Mutating a minibinder against a Clostridium dUTPase

The target is a dimeric dUTPase from Clostridium, of the all-alpha-NTP-PPase (MazG) superfamily.

Target sequence, possibly a single domain of the protein: MNLNKLFDLQRVLNDKLVEGHELDEYVLSQRKALGLHVQIGKLANSTNCFRFWGKKDSIDRKVVLEDYLYSLFFILSIGIDKCYTDITLNPRHSEYCLTDQFLTLYIDINDLVITSSKDHYKTIFDDFLALGLSLGFTEEEIENAYIETMTNLKKIK

Starting binder sequence: MSEDDLRKLAQIAALAQRVANGENPSDEEIRRTQDTAAELGREGLWAYKTAMRAGANKLRDSPDPELQKTGKRILRQTPRFLLEIAYGRR

Modelled complex:
Amino acid sequence: MNLNKLFDLQRVLNDKLVEGHELDEYVLSQRKALGLHVQIGKLANSTNCFRFWGKKDSIDRKVVLEDYLYSLFFILSIGIDKCYTDITLNPRHSEYCLTDQFLTLYIDINDLVITSSKDHYKTIFDDFLALGLSLGFTEEEIENAYIETMTNLKKIK
Amino acid sequence: MSEDDLRKLAQIAALAQRVANGENPSDEEIRRTQDTAAELGREGLWAYKTAMRAGANKLRDSPDPELQKTGKRILRQTPRFLLEIAYGRR
Repeated sequence: MNLNKLFDLQRVLNDKLVEGHELDEYVLSQRKALGLHVQIGKLANSTNCFRFWGKKDSIDRKVVLEDYLYSLFFILSIGIDKCYTDITLNPRHSEYCLTDQFLTLYIDINDLVITSSKDHYKTIFDDFLALGLSLGFTEEEIENAYIETMTNLKKIK
Repeated sequence: MSEDDLRKLAQIAALAQRVANGENPSDEEIRRTQDTAAELGREGLWAYKTAMRAGANKLRDSPDPELQKTGKRILRQTPRFLLEIAYGRR
């Protein structure tokens, strides 16, 4: 996965999305943290991983990928704001079920919120990519889908 | 940081290093180190998570299937402990 290309694209999006809006740095940071929590929850919902009622349905892969990309959007955006873009990711196949991965990811996010560091950010990103592998996505698929989706967003005012 | 805190952090690091060297510690030994990490609070839990994952992942990177098996065992236990602290029974 070409992280520099993803961060470069996200940096353009970050600048465009705040254009004409004067937001305090701390307000923006808090809004992005909340946005990430919400998007992770939307992703969990589209996987049906926590559903203990009703019949188990097949996953709509396109919806799951879309929710995954919006989660990735916030992860990249936060990394740019904190200047944590100089990292090496080591995503590994997870030994955990999806529910445990999602709960672990919330712990990782809250750890970053409380104690901000490059290592805490790297941990979130590594665990998020491991989640993507567990959902059946490849790094190439994630990269290509992010670039296509976010390039289209740049064209939309 | 107290001398007692430093001793506890050293206990965590020592177990993680033994795992990295290929040792498969007992459930009892793991639990004692987890209890030590919990006594240190958030910093101890984070130190335990990162050190144990690093040691176990070194074993997963080994070509030896027995070491890979040990690494997988350790990786499966670490988040269960953290999730029990965060969401489960004390």

All structures and outcomes described here are computed predictions, and none has been measured in an experiment.

What happens when the starting binder takes the mutation R42H in helix 3?

Prediction: The modelled interface is essentially unchanged, so the starting design remains the incumbent, the best so far. Histidine keeps arginine's contact with target I114 but replaces the salt bridge to target D111 with simple packing. Binder Y87 also loses touch with target I107.

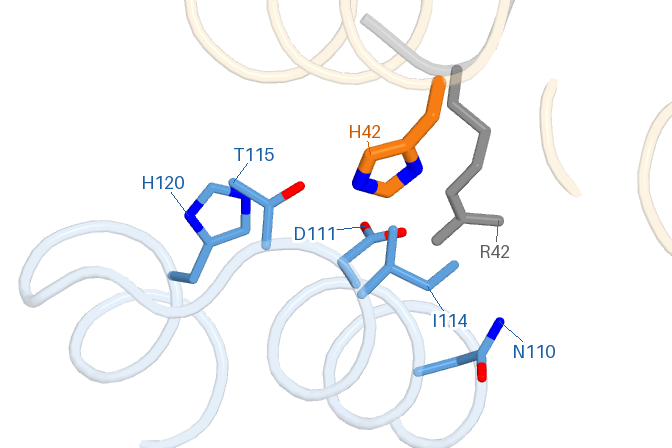
R42H, with the old side chain in gray, the new one in orange, and target N110, D111, I114, T115 and H120 in blue. Each close-up shows one of several predicted models, with close polar atoms joined by dashes; a bond that most other predictions lack is treated as absent in the text.

How does a candidate with L83I, in binder helix 4, compare with the incumbent?

Prediction: The modelled interface improves, and L83I is carried forward. Both side chains rest against target D100 and L103, so the contacts do not explain the gain. Isoleucine branches closer to the backbone and may fit this surface better.

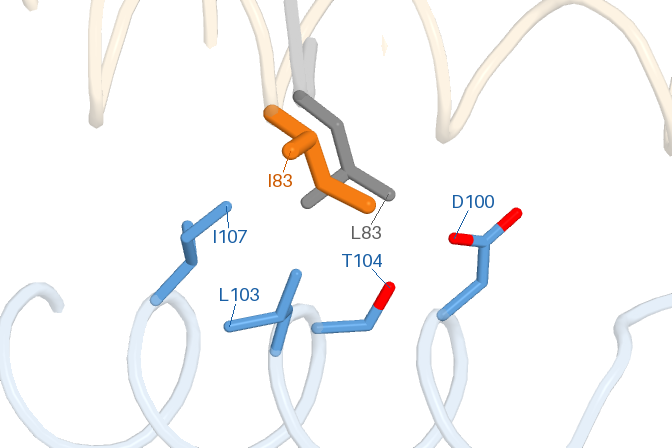
L83I beside target D100, L103, T104 and I107.

What does the same exchange do earlier in helix 4, as L75I?

Prediction: The modelled interface holds level, and the incumbent keeps L75. Isoleucine lies against target E95 as leucine does. A backbone hydrogen bond to target Y96 appears, without evident benefit.

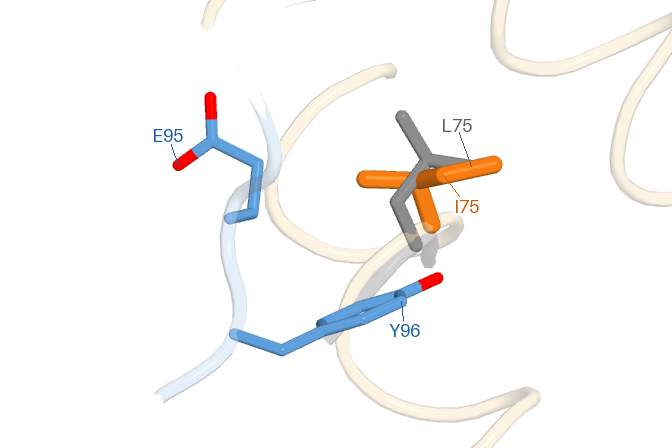
L75I with target E95 and Y96.

What comes of pairing T36I in binder helix 2 with R42H in helix 3?

Prediction: Together they improve the modelled interface, and both enter the incumbent. Position 36 has no lasting contact with the target before or after. In the previous incumbent R42 packs only against target I114, whereas H42 also meets target D111, as binder W46 now does. R42H made little difference alone in the starting design, and T36I is never tested alone, so neither can be given the credit.

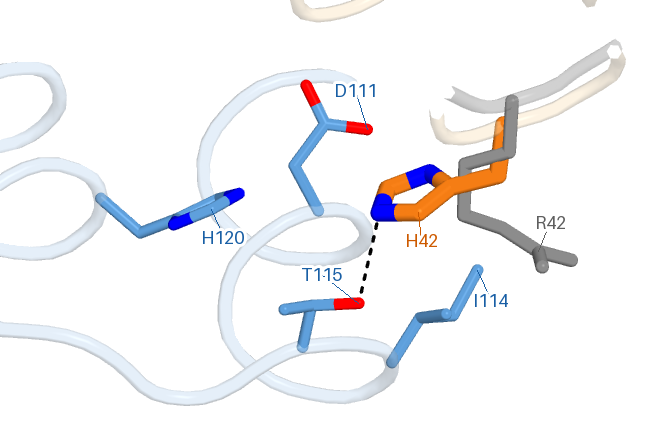
R42H near target D111, I114, T115 and H120.

How does the binder respond to N57A in helix 3 together with Y87F in helix 4?

Prediction: The modelled interface deteriorates, and both mutations are dropped. N57 leans on target R92, which the shorter alanine only grazes. Phenylalanine preserves tyrosine's packing against target L103 and I107. The thinner contact at R92 is a plausible cause, but its effect cannot be separated from that of the missing hydroxyl.

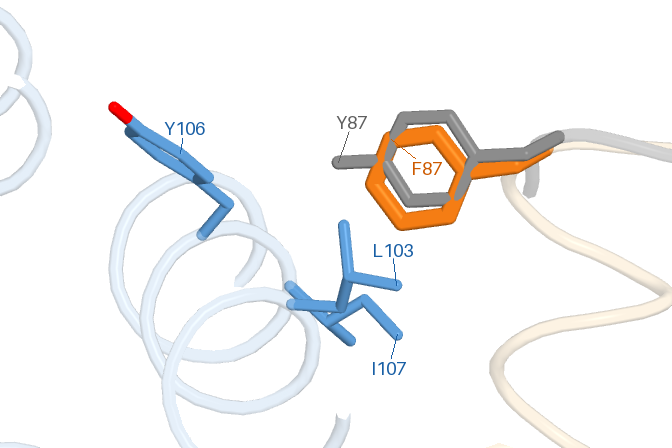
Y87F alongside target L103, Y106 and I107.

Does E29D, which shortens an acidic side chain in binder helix 2, make a difference?

Prediction: The modelled interface stays much the same, and E29 is retained. The charge is conserved, and neither residue makes sustained contact with the target. The backbone hydrogen bond between binder L75 and target Y96, present in this incumbent, disappears at no apparent cost.

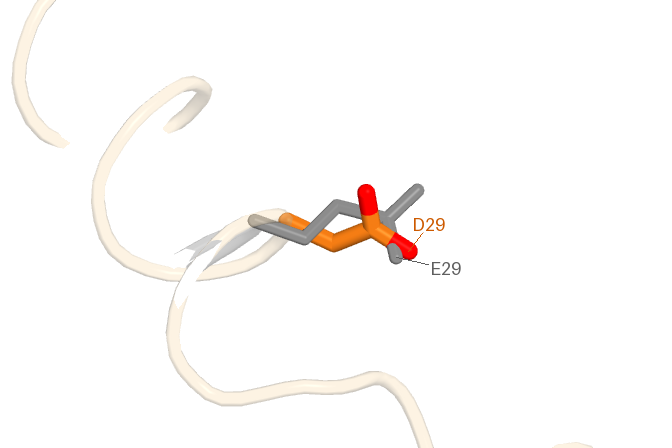
E29D, with no target residue near enough to be drawn.

Where do K49L in helix 3 and R76K in helix 4 leave the binder?

Prediction: The modelled interface deteriorates sharply, and the incumbent stands. Before the change, K49 forms salt bridges with target D108 and D111, and R76 pairs with target E95. The candidate cannot be placed reliably on the target, so its contacts are unknown. K49L is the likelier cause, since it removes a positive charge facing an acidic patch while R76K conserves charge, but the pair does not establish this.

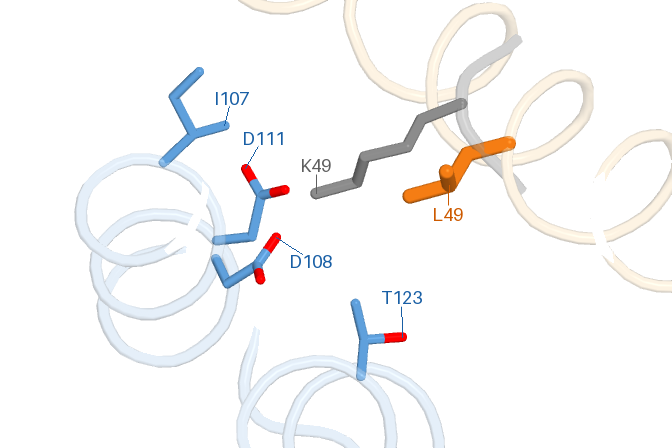
K49L with target I107, D108, D111 and T123.

What is the effect of W46T in binder helix 3?

Prediction: There is a large deterioration in the modelled interface, so W46 stays. Tryptophan spreads across target D111, D119, H120 and T123, while threonine reaches only H120. A small side chain probably cannot replace the surface covered by the broad indole ring.

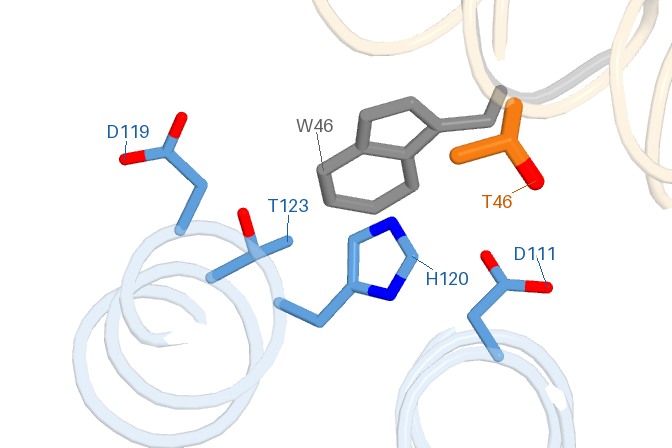
W46T opposite target D111, D119, H120 and T123.

How does a candidate with P79G in binder helix 4 fare?

Prediction: Its modelled interface improves, making it the new incumbent. Proline packs against target Y96, whereas glycine makes a backbone hydrogen bond to that residue. Removing the ring frees the backbone amide and may allow a closer approach. The gain comes even though binder R60 stops packing against target R92.

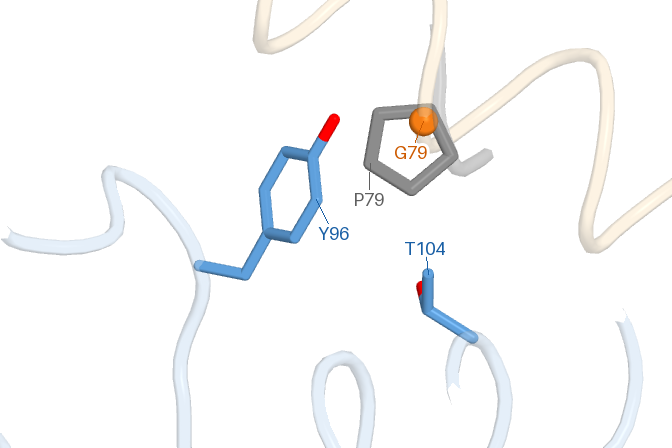
P79G near target Y96 and T104.

What follows from L82F, about a turn further along helix 4?

Prediction: The modelled interface deteriorates, and L82 is kept. Leucine and phenylalanine each just brush target I107, so the contacts offer no explanation. The rigid ring may be harder to accommodate within the binder.

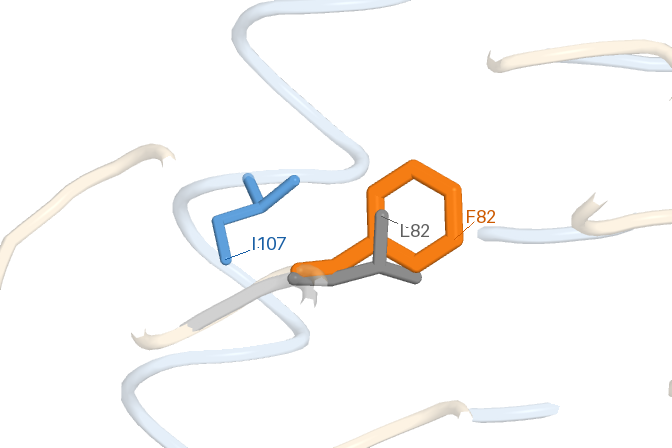
L82F with target I107.

What if binder helix 3 takes both H42W and D61G?

Prediction: This candidate's modelled interface deteriorates, and it is set aside. In the incumbent, H42 lies against target D111 and I114 and hydrogen bonds to target T115. Tryptophan packs against I114 and T115 but gives up that bond and the D111 contact. Glycine removes the salt bridge from D61 to target R92, while binder R60 no longer sits near that arginine's like charge. Either mutation, or both, could account for the decline.

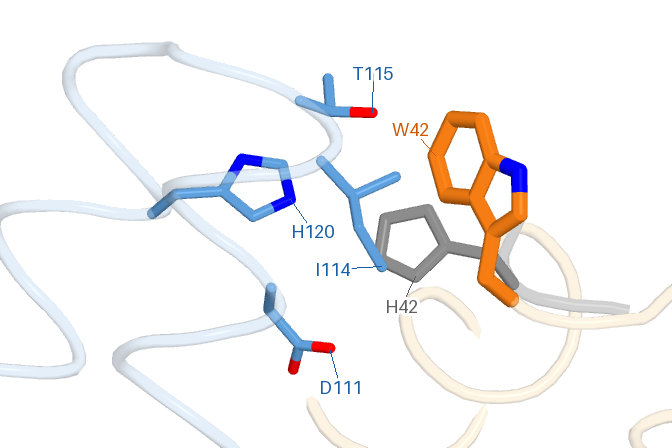
H42W among target D111, I114, T115 and H120.

How much does R53A, in binder helix 3, matter?

Prediction: The modelled interface deteriorates severely, and the incumbent keeps R53. Arginine forms a salt bridge with target D127, while alanine has no stable contact. A new bridge from binder R80 to target D100 does not compensate, nor does the separation of binder R60 from target R92. This suggests that the location of a charge pair matters.

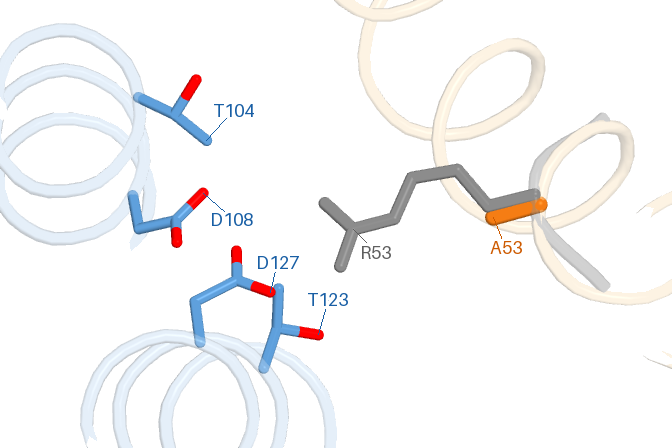
R53A facing target T104, D108, T123 and D127.

What results from exchanging basic residues in binder helix 3 with R60K?

Prediction: Little changes in the modelled interface, and R60 remains. Lysine preserves the hydrogen bond to the backbone of target H93 and the salt bridge with target E95. It loses the packing against E95 but avoids the positive charge of target R92, effects that may offset each other.

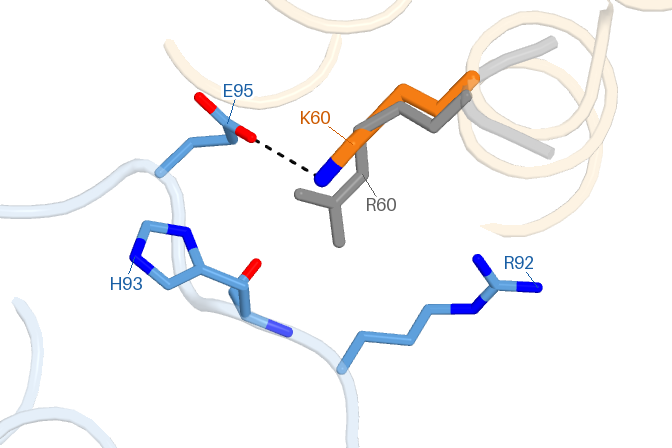
R60K beside target R92, H93 and E95.

And what of N57D, which adds a negative charge to the same helix?

Prediction: The modelled interface is about as good as before, so the mutation is not adopted. Aspartate keeps asparagine's packing against target R92 and adds a salt bridge to it. The extra bridge may add little because binder D61 already pairs with that arginine.

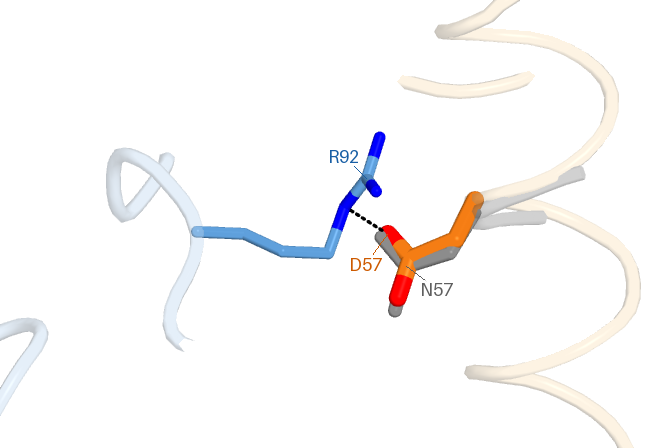
N57D next to target R92.

How do I83H and Y87W work out together in binder helix 4?

Prediction: The modelled interface deteriorates, and neither is kept. Histidine retains isoleucine's contact with target D100 and gains a hydrogen bond to target T104, but leaves target L103. Tryptophan adds target Y106 to tyrosine's partners, target L103 and I107. Meanwhile, target E95 loses its packing with binder L75 and its salt bridge with binder R76. The new side chains may shift the helix, though their separate effects are unknown.

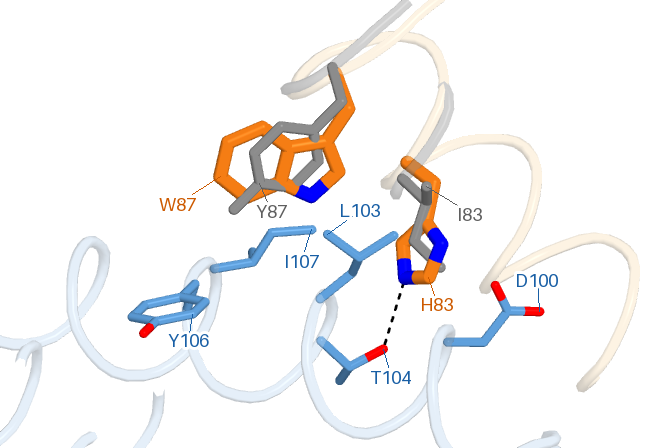
I83H and Y87W with target D100, L103, T104, Y106 and I107.

What does L75P do in binder helix 4?

Prediction: The modelled interface deteriorates greatly, and L75 stays. The backbone hydrogen bond to target Y96 survives, and binder N57 gains a hydrogen bond to target R92, but leucine's packing against target E95 is lost. Since isoleucine is tolerated here, proline's tendency to distort a helix is a likely contributor.

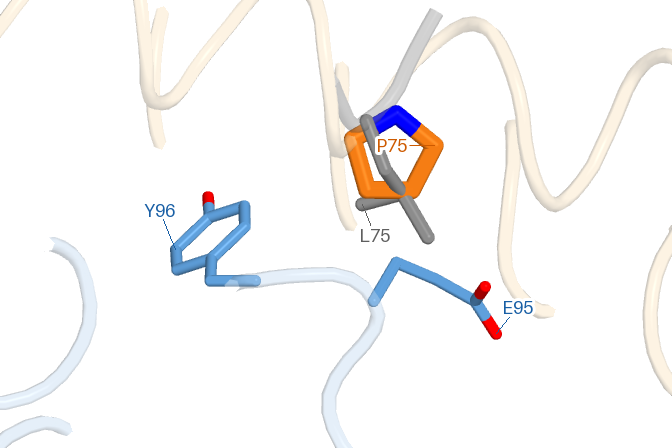
L75P near target E95 and Y96.

The best design overall carries T36I, R42H, P79G and L83I. Its modelled interface is greatly improved over the start and is predicted with confidence.

Final binder sequence: MSEDDLRKLAQIAALAQRVANGENPSDEEIRRTQDIAAELGHEGLWAYKTAMRAGANKLRDSPDPELQKTGKRILRQTGRFLIEIAYGRR

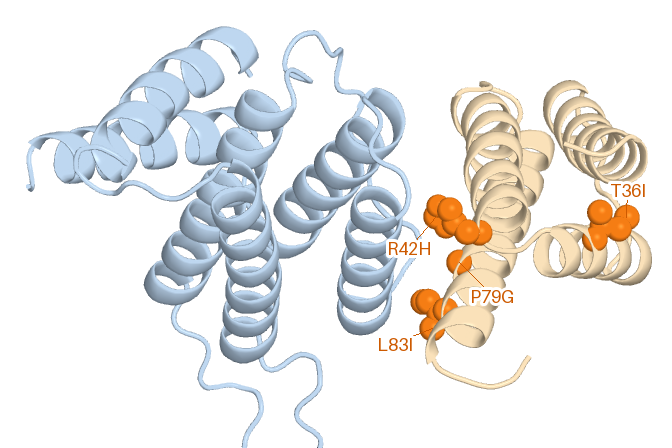
The whole final complex, with the target in pale blue, the binder in pale orange and the side chains that differ from the start as orange spheres.

On binder helix 3, the predictions favor positive charge and broad packing against the target's acidic helical surface. The clearest evidence is for R53 opposite target D127 and for the large aromatic W46 across target D111, D119, H120 and T123. K49, bridging target D108 and D111, also appears important, although it is changed only in a pair. The same caution applies to H42, which combines packing with a hydrogen bond to target T115.

Along the target loop from R92 to Y96, the favored design uses complementary charges, with binder D61 at target R92 and binder R60 and R76 at target E95. Lysine serves about equally well at binder position 60, as does aspartate at 57. On binder helix 4, the predictions favor leucine or isoleucine at 75, glycine at 79 beside target Y96, and isoleucine at 83 against target D100 and L103, with Y87 covering target L103 and I107.

The predictions argue against small replacements for binder W46 or R53, proline at 75, phenylalanine at 82 and, less certainly, removing the charge at 49 or 61. An added salt bridge or hydrogen bond does not by itself ensure a better modelled interface, especially when existing contacts are lost along the way.